A protein surface that mixes oily side chains with charged, polar loops poses a double problem: a binder has to cover the nonpolar parts while giving any buried polar groups partners in place of water. The site on this target, a BAH domain-containing protein from Kalanchoe fedtschenkoi, was such a surface. All structures and binding outcomes here were computed, and none was tested by experiment.

Target sequence: MARRNNAAASSRQVLESLTISYDSININIKVGDDILLKPPRGLAPYVAKVTELTTDCKRGKNNNVQIRGQWYYRPEDAKGGRRSFHGKNELFLSNHVDTQSPESVEGKCKVHTFEEYLELDEVEDTDYFYRLKYDPITQGFDPDRLEV

Starting minibinder, 93 residues: QVYVFSPESIRSLFISFILLRIKERARELSEKDPGEILEEIIQDLLNEVDEFIDDIFGGYLSEEEAEELKEFFREFFENLLEIARRLAAEASQ

Structure prediction before any mutation:
């Protein structure tokens, strides 16, 4: 059970972690983790960074668990589409934050900074990286947030 | 809205395109000379420089500014290509 917060005027409490079951495998999720989310039409999984875990804790049970995530976008899903200069495992960090149900989670992954990604000895299918930020509302890339 | 682009940040971005391609093509190092791989990567990027300047900076620059940036980075890649060719020639000695 997560730490009880002082939210008597609110029924939501913050969880430190969440364990879910997917295909008989337990997945433990914490704030800061990167997760894979089930897409609606059999496309590649969505990718998000967990920013908050909350629950309605009534009668000692977690209820209506919610995962707040910051979305990464695949080049295929962004303005301009995938181009020859995009990496196979490249994502864009976005400012899009949304709430998801635990049932949407398919697994965990790791989204690296570009520097971290270059230093990997072996790149697994669940290793991604970003070097560009993307705003899905303006459909623009934000070069001010490009790393030096 | 005005964004400030440092020359170092822009250079680092373009170097990142080269480094990513090297990492993705690492398996070829056992079959090809590294200088030849580098030449191919830089030539491909040189052929694409206009498109990625437009994709990344097109919302922030006038047509004149974009063309100046494209010319700068064409020269940047051409200089890198010359360095890669010299390194490949030295390695074959």
């Amino acid at each position: 059970m997560a730490r009880r917060n002082n939210a008597a005027a609110s029924s939501r409490q913050v969880l430190e972690s969440l364990t879910i079951s997917y295909d008989s495998i337990n997945i433990n999720i914490k704030v800061g983790d990167d997760i894979l989310l089930k897409p609606p039409r059999g496309l590649a999984p969505y990718v998000a960074k967990v920013t908050e875990l909350t629950t309605d804790c009534k009668r000692g049970k977690n209820n209506n668990v919610q995962i707040r995530g910051q979305w990464y976008y695949r080049p295929e899903d962004a303005k301009g589409g995938r181009r020859s200069f995009h990496g196979k495992n490249e994502l864009f960090l976005s400012n899009h934050v949304d709430t998801q149900s635990p049932e949407s989670v398919e697994g965990k992954c790791k989204v690296h900074t570009f520097e971290e990604y270059l230093e990997l000895d072996e790149v697994e299918d669940t290793d991604y990286f970003y070097r560009l930020k993307y705003d899905p509302i303006t459909q623009g890339f934000d070069p001010d947030r490009l790393e030096v | 809205q005005v964004y400030v682009f440092s020359p170092e940040s822009i250079r680092s971005l373009f170097i990142s395109f080269i480094l990513l391609r090297i990492k993705e093509r690492a398996r070829e190092l056992s079959e090809k000379d590294p200088g030849e791989i580098l030449e191919e990567i830089i030539q491909d990027l040189l052929n694409e420089v206009d498109e990625f300047i437009d994709d990344i900076f097109g919302g922030y620059l006038s047509e004149e500014e974009a063309e100046e940036l494209k010319e700068f980075f064409r020269e940047f890649f051409e200089n890198l290509l010359e360095i890669a060719r010299r390194l490949a020639a030295e390695a074959s000695q």

In the starting model, the binder's first helix lay against target Phe114, Leu118 and Arg131, while its second faced the target loop bearing Arg83, Ser84 and Phe85. Each candidate was made from the best design so far, the incumbent, and compared with it.

Predicted affinity for Arg21Phe with Glu51Asp was compromised, and the starting design stayed. In the binder's first helix, Arg21 had hydrogen-bonded to the backbone of target Ser84, which a phenylalanine side chain cannot do. In the second helix, Glu51 had formed a salt bridge with target Arg83. The candidate could not be placed reliably on the target, and this comparison alone could not apportion the blame.

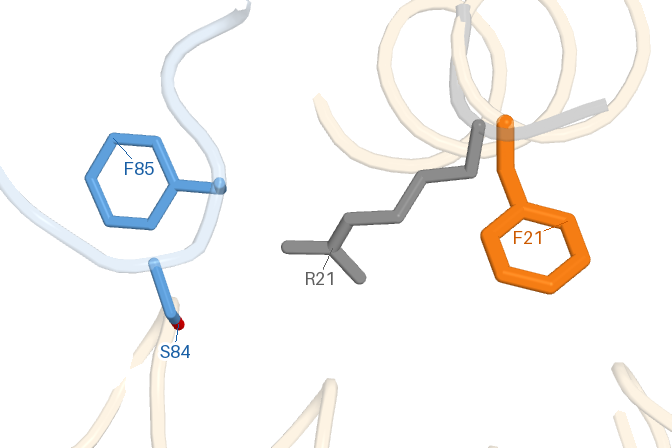
Arg21Phe is shown near target Ser84 and Phe85, with the old side chain gray, the new one orange and target residues blue. These views use one predicted model apiece and draw its polar contacts as dashes; the text goes by what most predictions agree on, which may be fewer bonds.

With Leu19Asp and Tyr60Arg present, the binder's hold was predicted to stay about the same, so neither was kept. Asp19 in the first helix still rested against target Phe114 and Leu118, despite its charge. In a binder loop, Arg60 reproduced the tyrosine's hydrogen bond to the backbone of target Phe141. The preserved contacts may explain the tolerance.

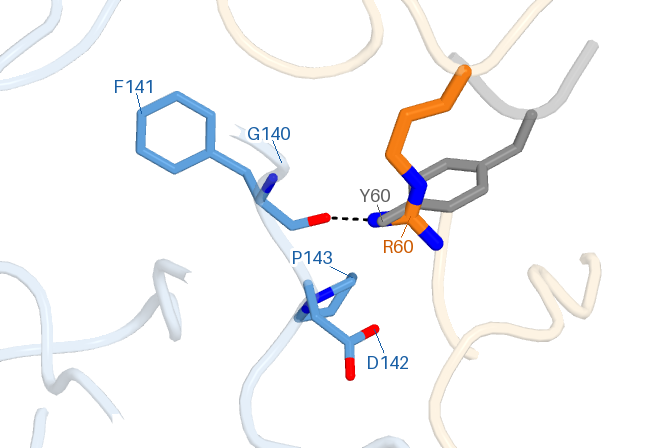
Tyr60Arg is shown beside target Gly140, Phe141, Asp142 and Pro143.

The Leu20Ala candidate was set against the incumbent, and its predicted binding was far inferior. Leu20 had reached from the first helix to target Phe114 and Phe129, and with alanine there the model found no dependable binding arrangement. Trimming the side chain to a methyl group probably removed a nonpolar anchor, so leucine was retained.

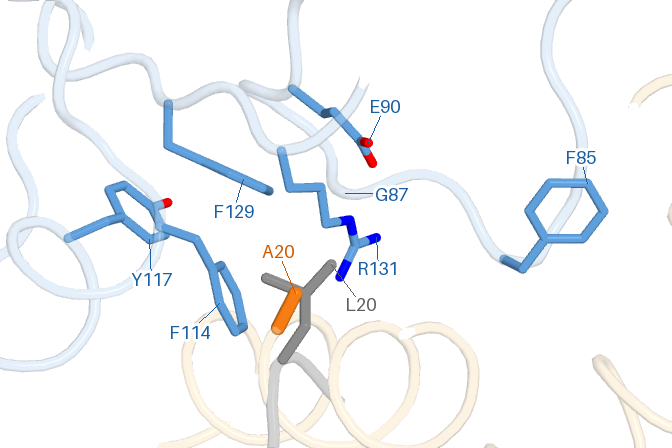
Leu20Ala is shown among target residues including Phe85, Phe114, Tyr117 and Phe129.

Computed affinity for Glu8Ser with Phe57Tyr was essentially unaltered, and the pair was dropped. Position 8 in the first helix made no lasting target contact with either side chain. In the second helix, Tyr57 lay against target Pro143 as phenylalanine had, suggesting that the added hydroxyl left the ring's packing undisturbed.

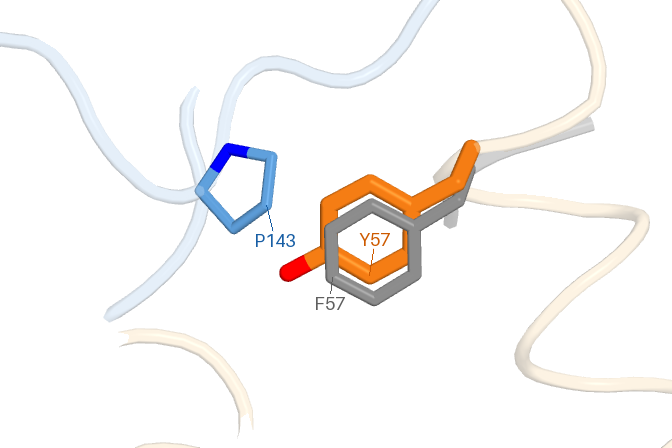
Phe57Tyr is shown next to target Pro143.

With Val4Glu in place, the modelled grip stayed much as it was. Val4, in the binder's opening loop, had only grazed target Asp144, and glutamate found no steady partner. Binder Tyr3 settled against target Asp142, but this brought no evident advantage, and the incumbent stood.

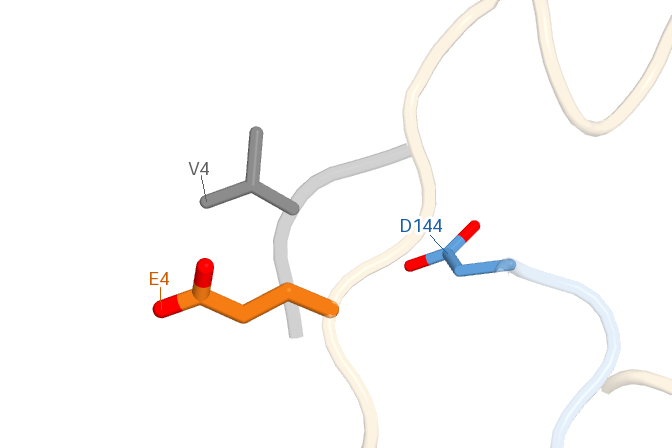
Val4Glu is shown near target Asp144, with the old binder laid onto the new pose.

Compared with the incumbent, Ser9Lys was indistinguishable in predicted binding and was set aside. Ser9 in the first helix had made no consistent contact, whereas the longer lysine reached target Asp144. Although their charges were opposite, the model showed only packing, which may have been worth little at the edge of the site.

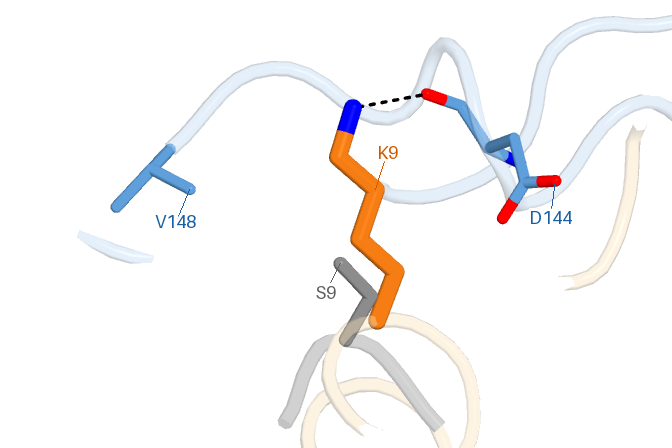
Ser9Lys is shown with target Asp144 and Val148.

Predicted affinity for Glu51Asp alone was about unchanged, and glutamate stayed. The shorter acid in the second helix kept the salt bridge to target Arg83 and also lay against that residue. This pointed to Arg21Phe as the likelier cause of the first candidate's decline, although that mutation was never tried alone.

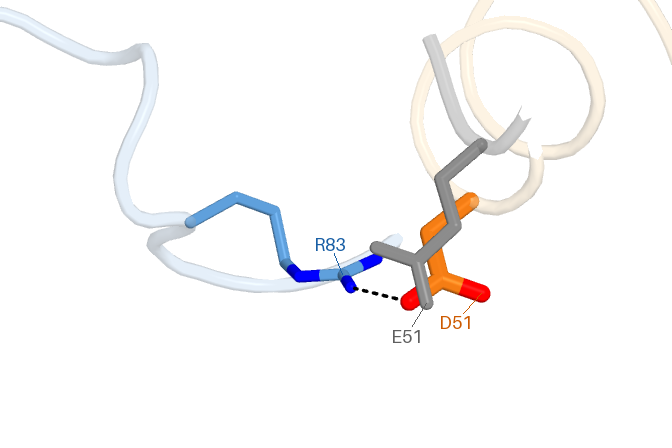
Glu51Asp is shown beside target Arg83.

Given Tyr3Pro, the binder's hold was expected to remain similar. Tyr3 in the opening loop had merely brushed target Asp144, and proline made no regular contact. There was apparently little to lose here, and the starting design remained the incumbent.

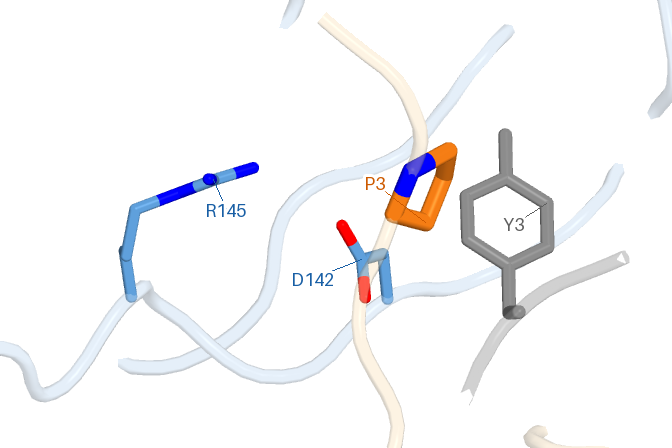
Tyr3Pro is shown near target Asp142 and Arg145, with the old binder superimposed on the new pose.

When Asp55Tyr was set against the incumbent, its predicted binding was far superior. Asp55 in the second helix had formed a salt bridge with target Arg83. Tyrosine instead nestled against target Arg83, Phe85, His86 and Phe141, and hydrogen-bonded to His86. Binder Glu51 also gained packing with target Phe85, as did binder Ile56 with target Leu132. A broad ring with a polar tip seemed to suit this aromatic patch much better than a small acid. This candidate became the incumbent.

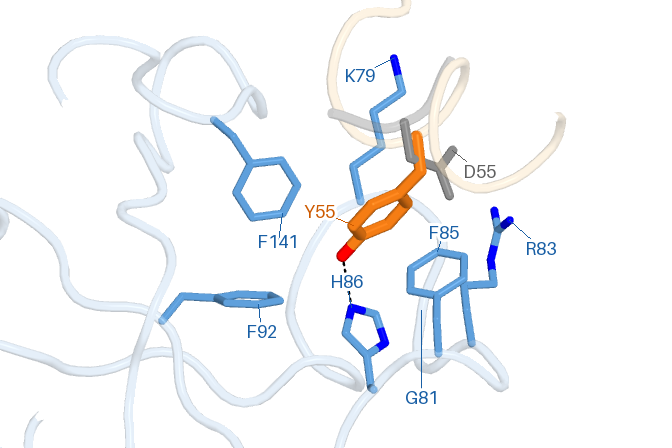
Asp55Tyr is shown among target residues including Arg83, Phe85, His86 and Phe141.

Modelled affinity for Tyr60Met was practically unaltered, and it was not adopted. The binder's loop tyrosine had bonded to the backbone of target Phe141 and leaned on Pro143, while methionine only skimmed Phe141. Those contacts therefore appeared dispensable, even though arginine had preserved the hydrogen bond earlier.

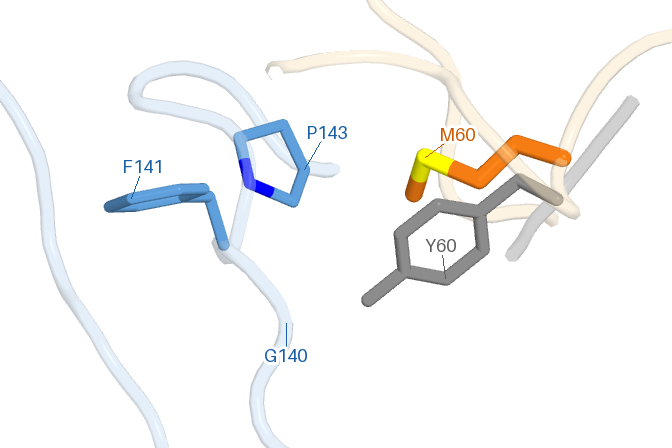
Tyr60Met is shown with target Gly140, Phe141 and Pro143.

With both Tyr3Lys and Phe17Val, the predicted hold neither tightened nor loosened appreciably. In the opening loop, Tyr3 had by now come to rest on target Pro143, and lysine made only glancing contact with Pro143 and Asp144. In the first helix, Phe17 had packed against target Phe85 and Arg131, which valine scarcely reached. Neither binder ring seemed essential, but the pair was not carried forward.

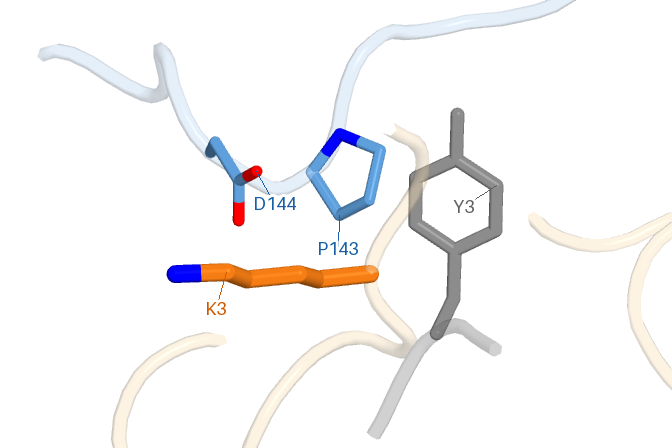
Tyr3Lys is shown beside target Pro143 and Asp144.

The Tyr55Gln candidate proved inferior to the incumbent in computed binding. Glutamine still touched target Phe85 and Phe141 and found a hydrogen bond to the backbone of Lys79. However, the contacts with target Arg83 and His86 disappeared, and binder Glu51 no longer lay against target Phe85. Taken with the original aspartate, this suggested that a polar contact could not replace the ring's broad coverage. Tyr55 stayed.

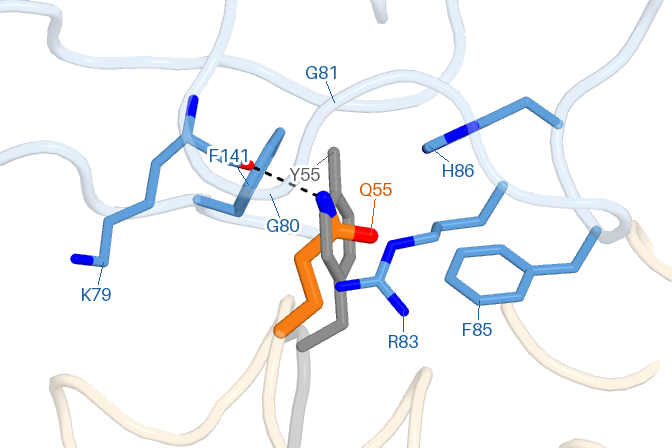
Tyr55Gln is shown with target residues including Lys79, Arg83, Phe85, His86 and Phe141.

Predicted affinity for Leu45Ala was improved, making this candidate the incumbent. Neither side chain at this second-helix position made steady contact with the target, although binder Leu19 regained its packing against target Phe114. The binder's helices may have settled differently, but the contacts did not establish a cause.

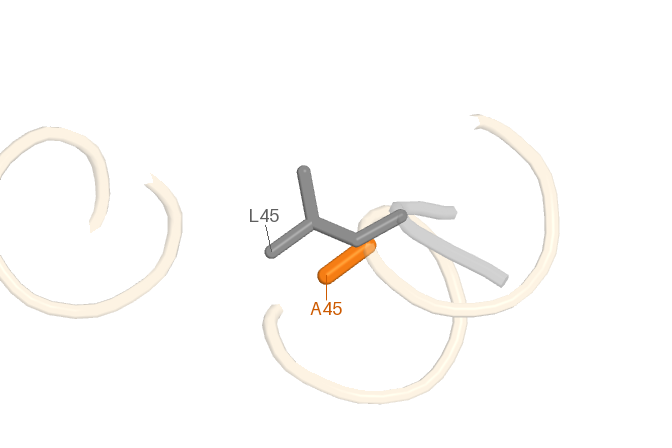
Leu45Ala is shown with no target residue close enough to be drawn.

With Glu48Gln present, the binder was expected to hold about as firmly as before. Glu48 in the second helix had hydrogen-bonded to target Ser84 and touched both Ser84 and Phe85. Glutamine kept the bond and the Phe85 contact, while binder Arg21 gained a hydrogen bond to the backbone of target His86. The negative charge seemed unnecessary, but the incumbent was retained.

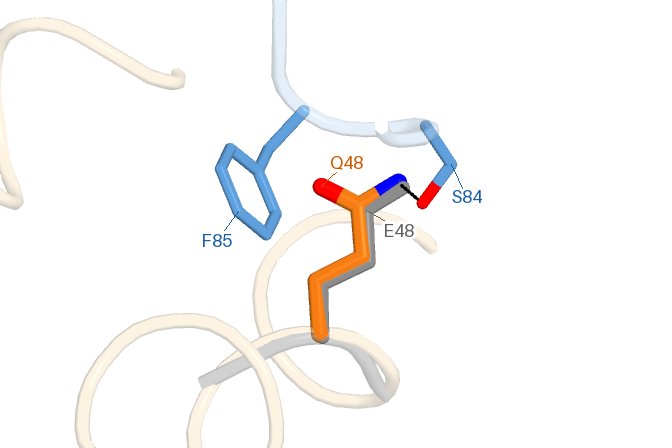
Glu48Gln is shown next to target Ser84 and Phe85.

Set against the incumbent, Lys23Gly was inferior in predicted binding and was discarded. From the first helix, Lys23 had lain along target Tyr117 and Leu118 and hydrogen-bonded to the backbone of Tyr117, Leu118 and Leu120. Glycine kept none of this. Lysine probably suited the end of this target helix, where backbone carbonyls can accept bonds from its amino group. Glycine may also have destabilized the binder's own helix.

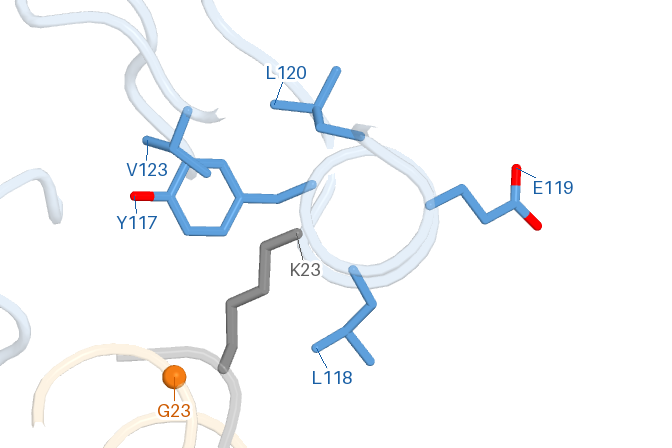
Lys23Gly is shown near target residues including Tyr117, Leu118 and Leu120.

Computed affinity for Leu13Phe with Ser16Leu, both in the first helix, was compromised. Leu13 had rested on target Leu132, whereas phenylalanine met Arg131 and Leu146. Binder Leu16 still touched target Phe114 and added Leu118, but lacked serine's hydrogen bond to Arg131. Elsewhere, binder Leu20, Arg21 and Phe57 gained contacts, while binder Phe5 left target Pro143 and binder Leu19 left target Phe114 and Leu118. The added bulk may have disturbed a close fit, though neither mutation could be blamed alone. Both were dropped.

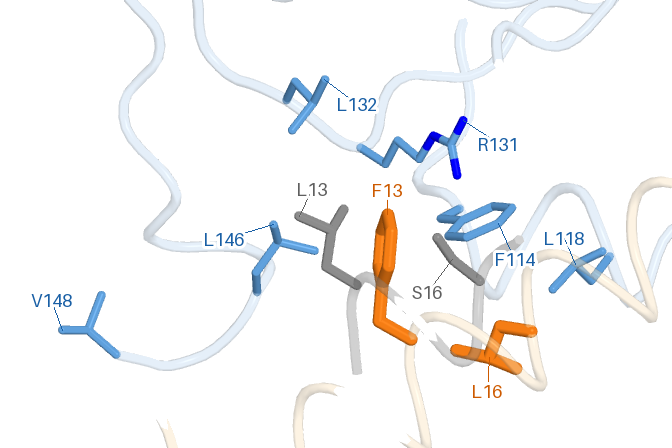
Ser16Leu and Leu13Phe are shown with target residues including Phe114, Leu118, Arg131, Leu132 and Leu146.

With Phe17Met and Ile56Val together, the binder's hold was predicted to tighten, and both were kept. Phe17 in the first helix had packed against target Phe85, while methionine only brushed Arg131. In the second helix, Val56 kept isoleucine's contact with target Leu132 but lost Phe141. Meanwhile, binder Leu13 gained packing with target Arg131, and binder Arg21 bonded to the backbone of target His86. Slimmer side chains may have let their neighbours seat better, but the separate contributions remained unknown.

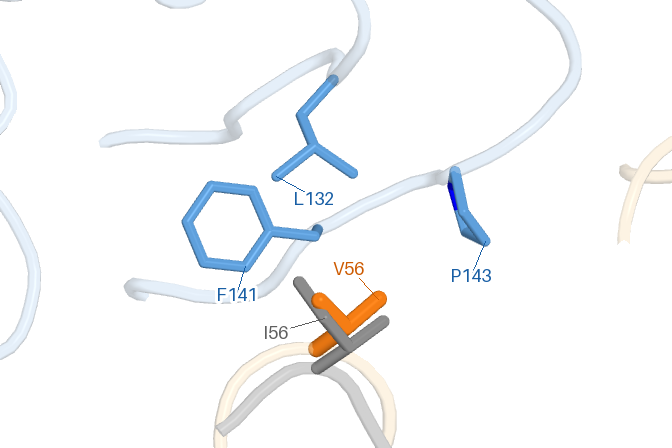
Ile56Val is shown beside target Leu132, Phe141 and Pro143.

That candidate was the best overall. It carried Phe17Met, Leu45Ala, Asp55Tyr and Ile56Val, had a confidently modelled interface, and was predicted to bind far better than the starting design.

Final sequence: QVYVFSPESIRSLFISMILLRIKERARELSEKDPGEILEEIIQDALNEVDEFIDYVFGGYLSEEEAEELKEFFREFFENLLEIARRLAAEASQ

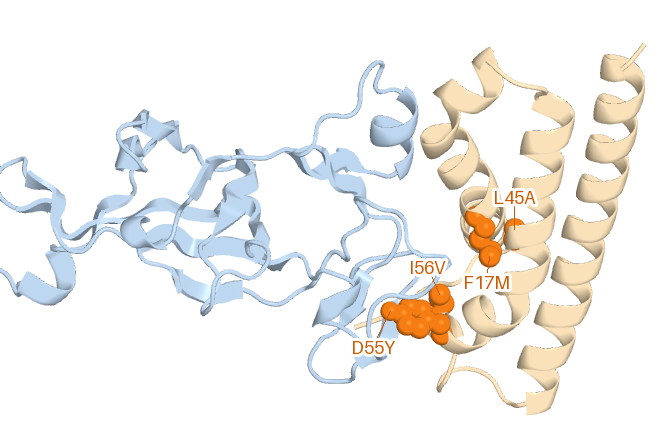
The whole final complex is shown with the target pale blue, the binder pale orange and side chains that differ from the start as orange spheres.

Taken together, the predictions favored a binder anchored through both of these helices. On the first, they favored a substantial nonpolar side chain, Leu20, against target Phe114 and Phe129, and a long hydrogen-bond donor, Lys23, at the target backbone around Leu118. Evidence from paired mutations also supported a donor, Arg21, toward target Ser84 and His86, along with leucine at binder position 13 and a small, polar serine at 16. On the second helix, the clearest preference was for Tyr55, whose ring and hydroxyl engaged target Arg83, Phe85, His86 and Phe141. Alanine at binder position 45 and the pairing of Met17 with Val56 were also favored, perhaps for indirect effects on fit.

The substitutions tried in the binder's loops made little predicted difference, as did conservative changes at its positions 48 and 51. What the predictions argued against was cutting back the side chains at binder positions 20 and 23, exchanging Tyr55 for a smaller polar residue, enlarging positions 13 and 16 together and, probably, replacing Arg21 with a nonpolar ring.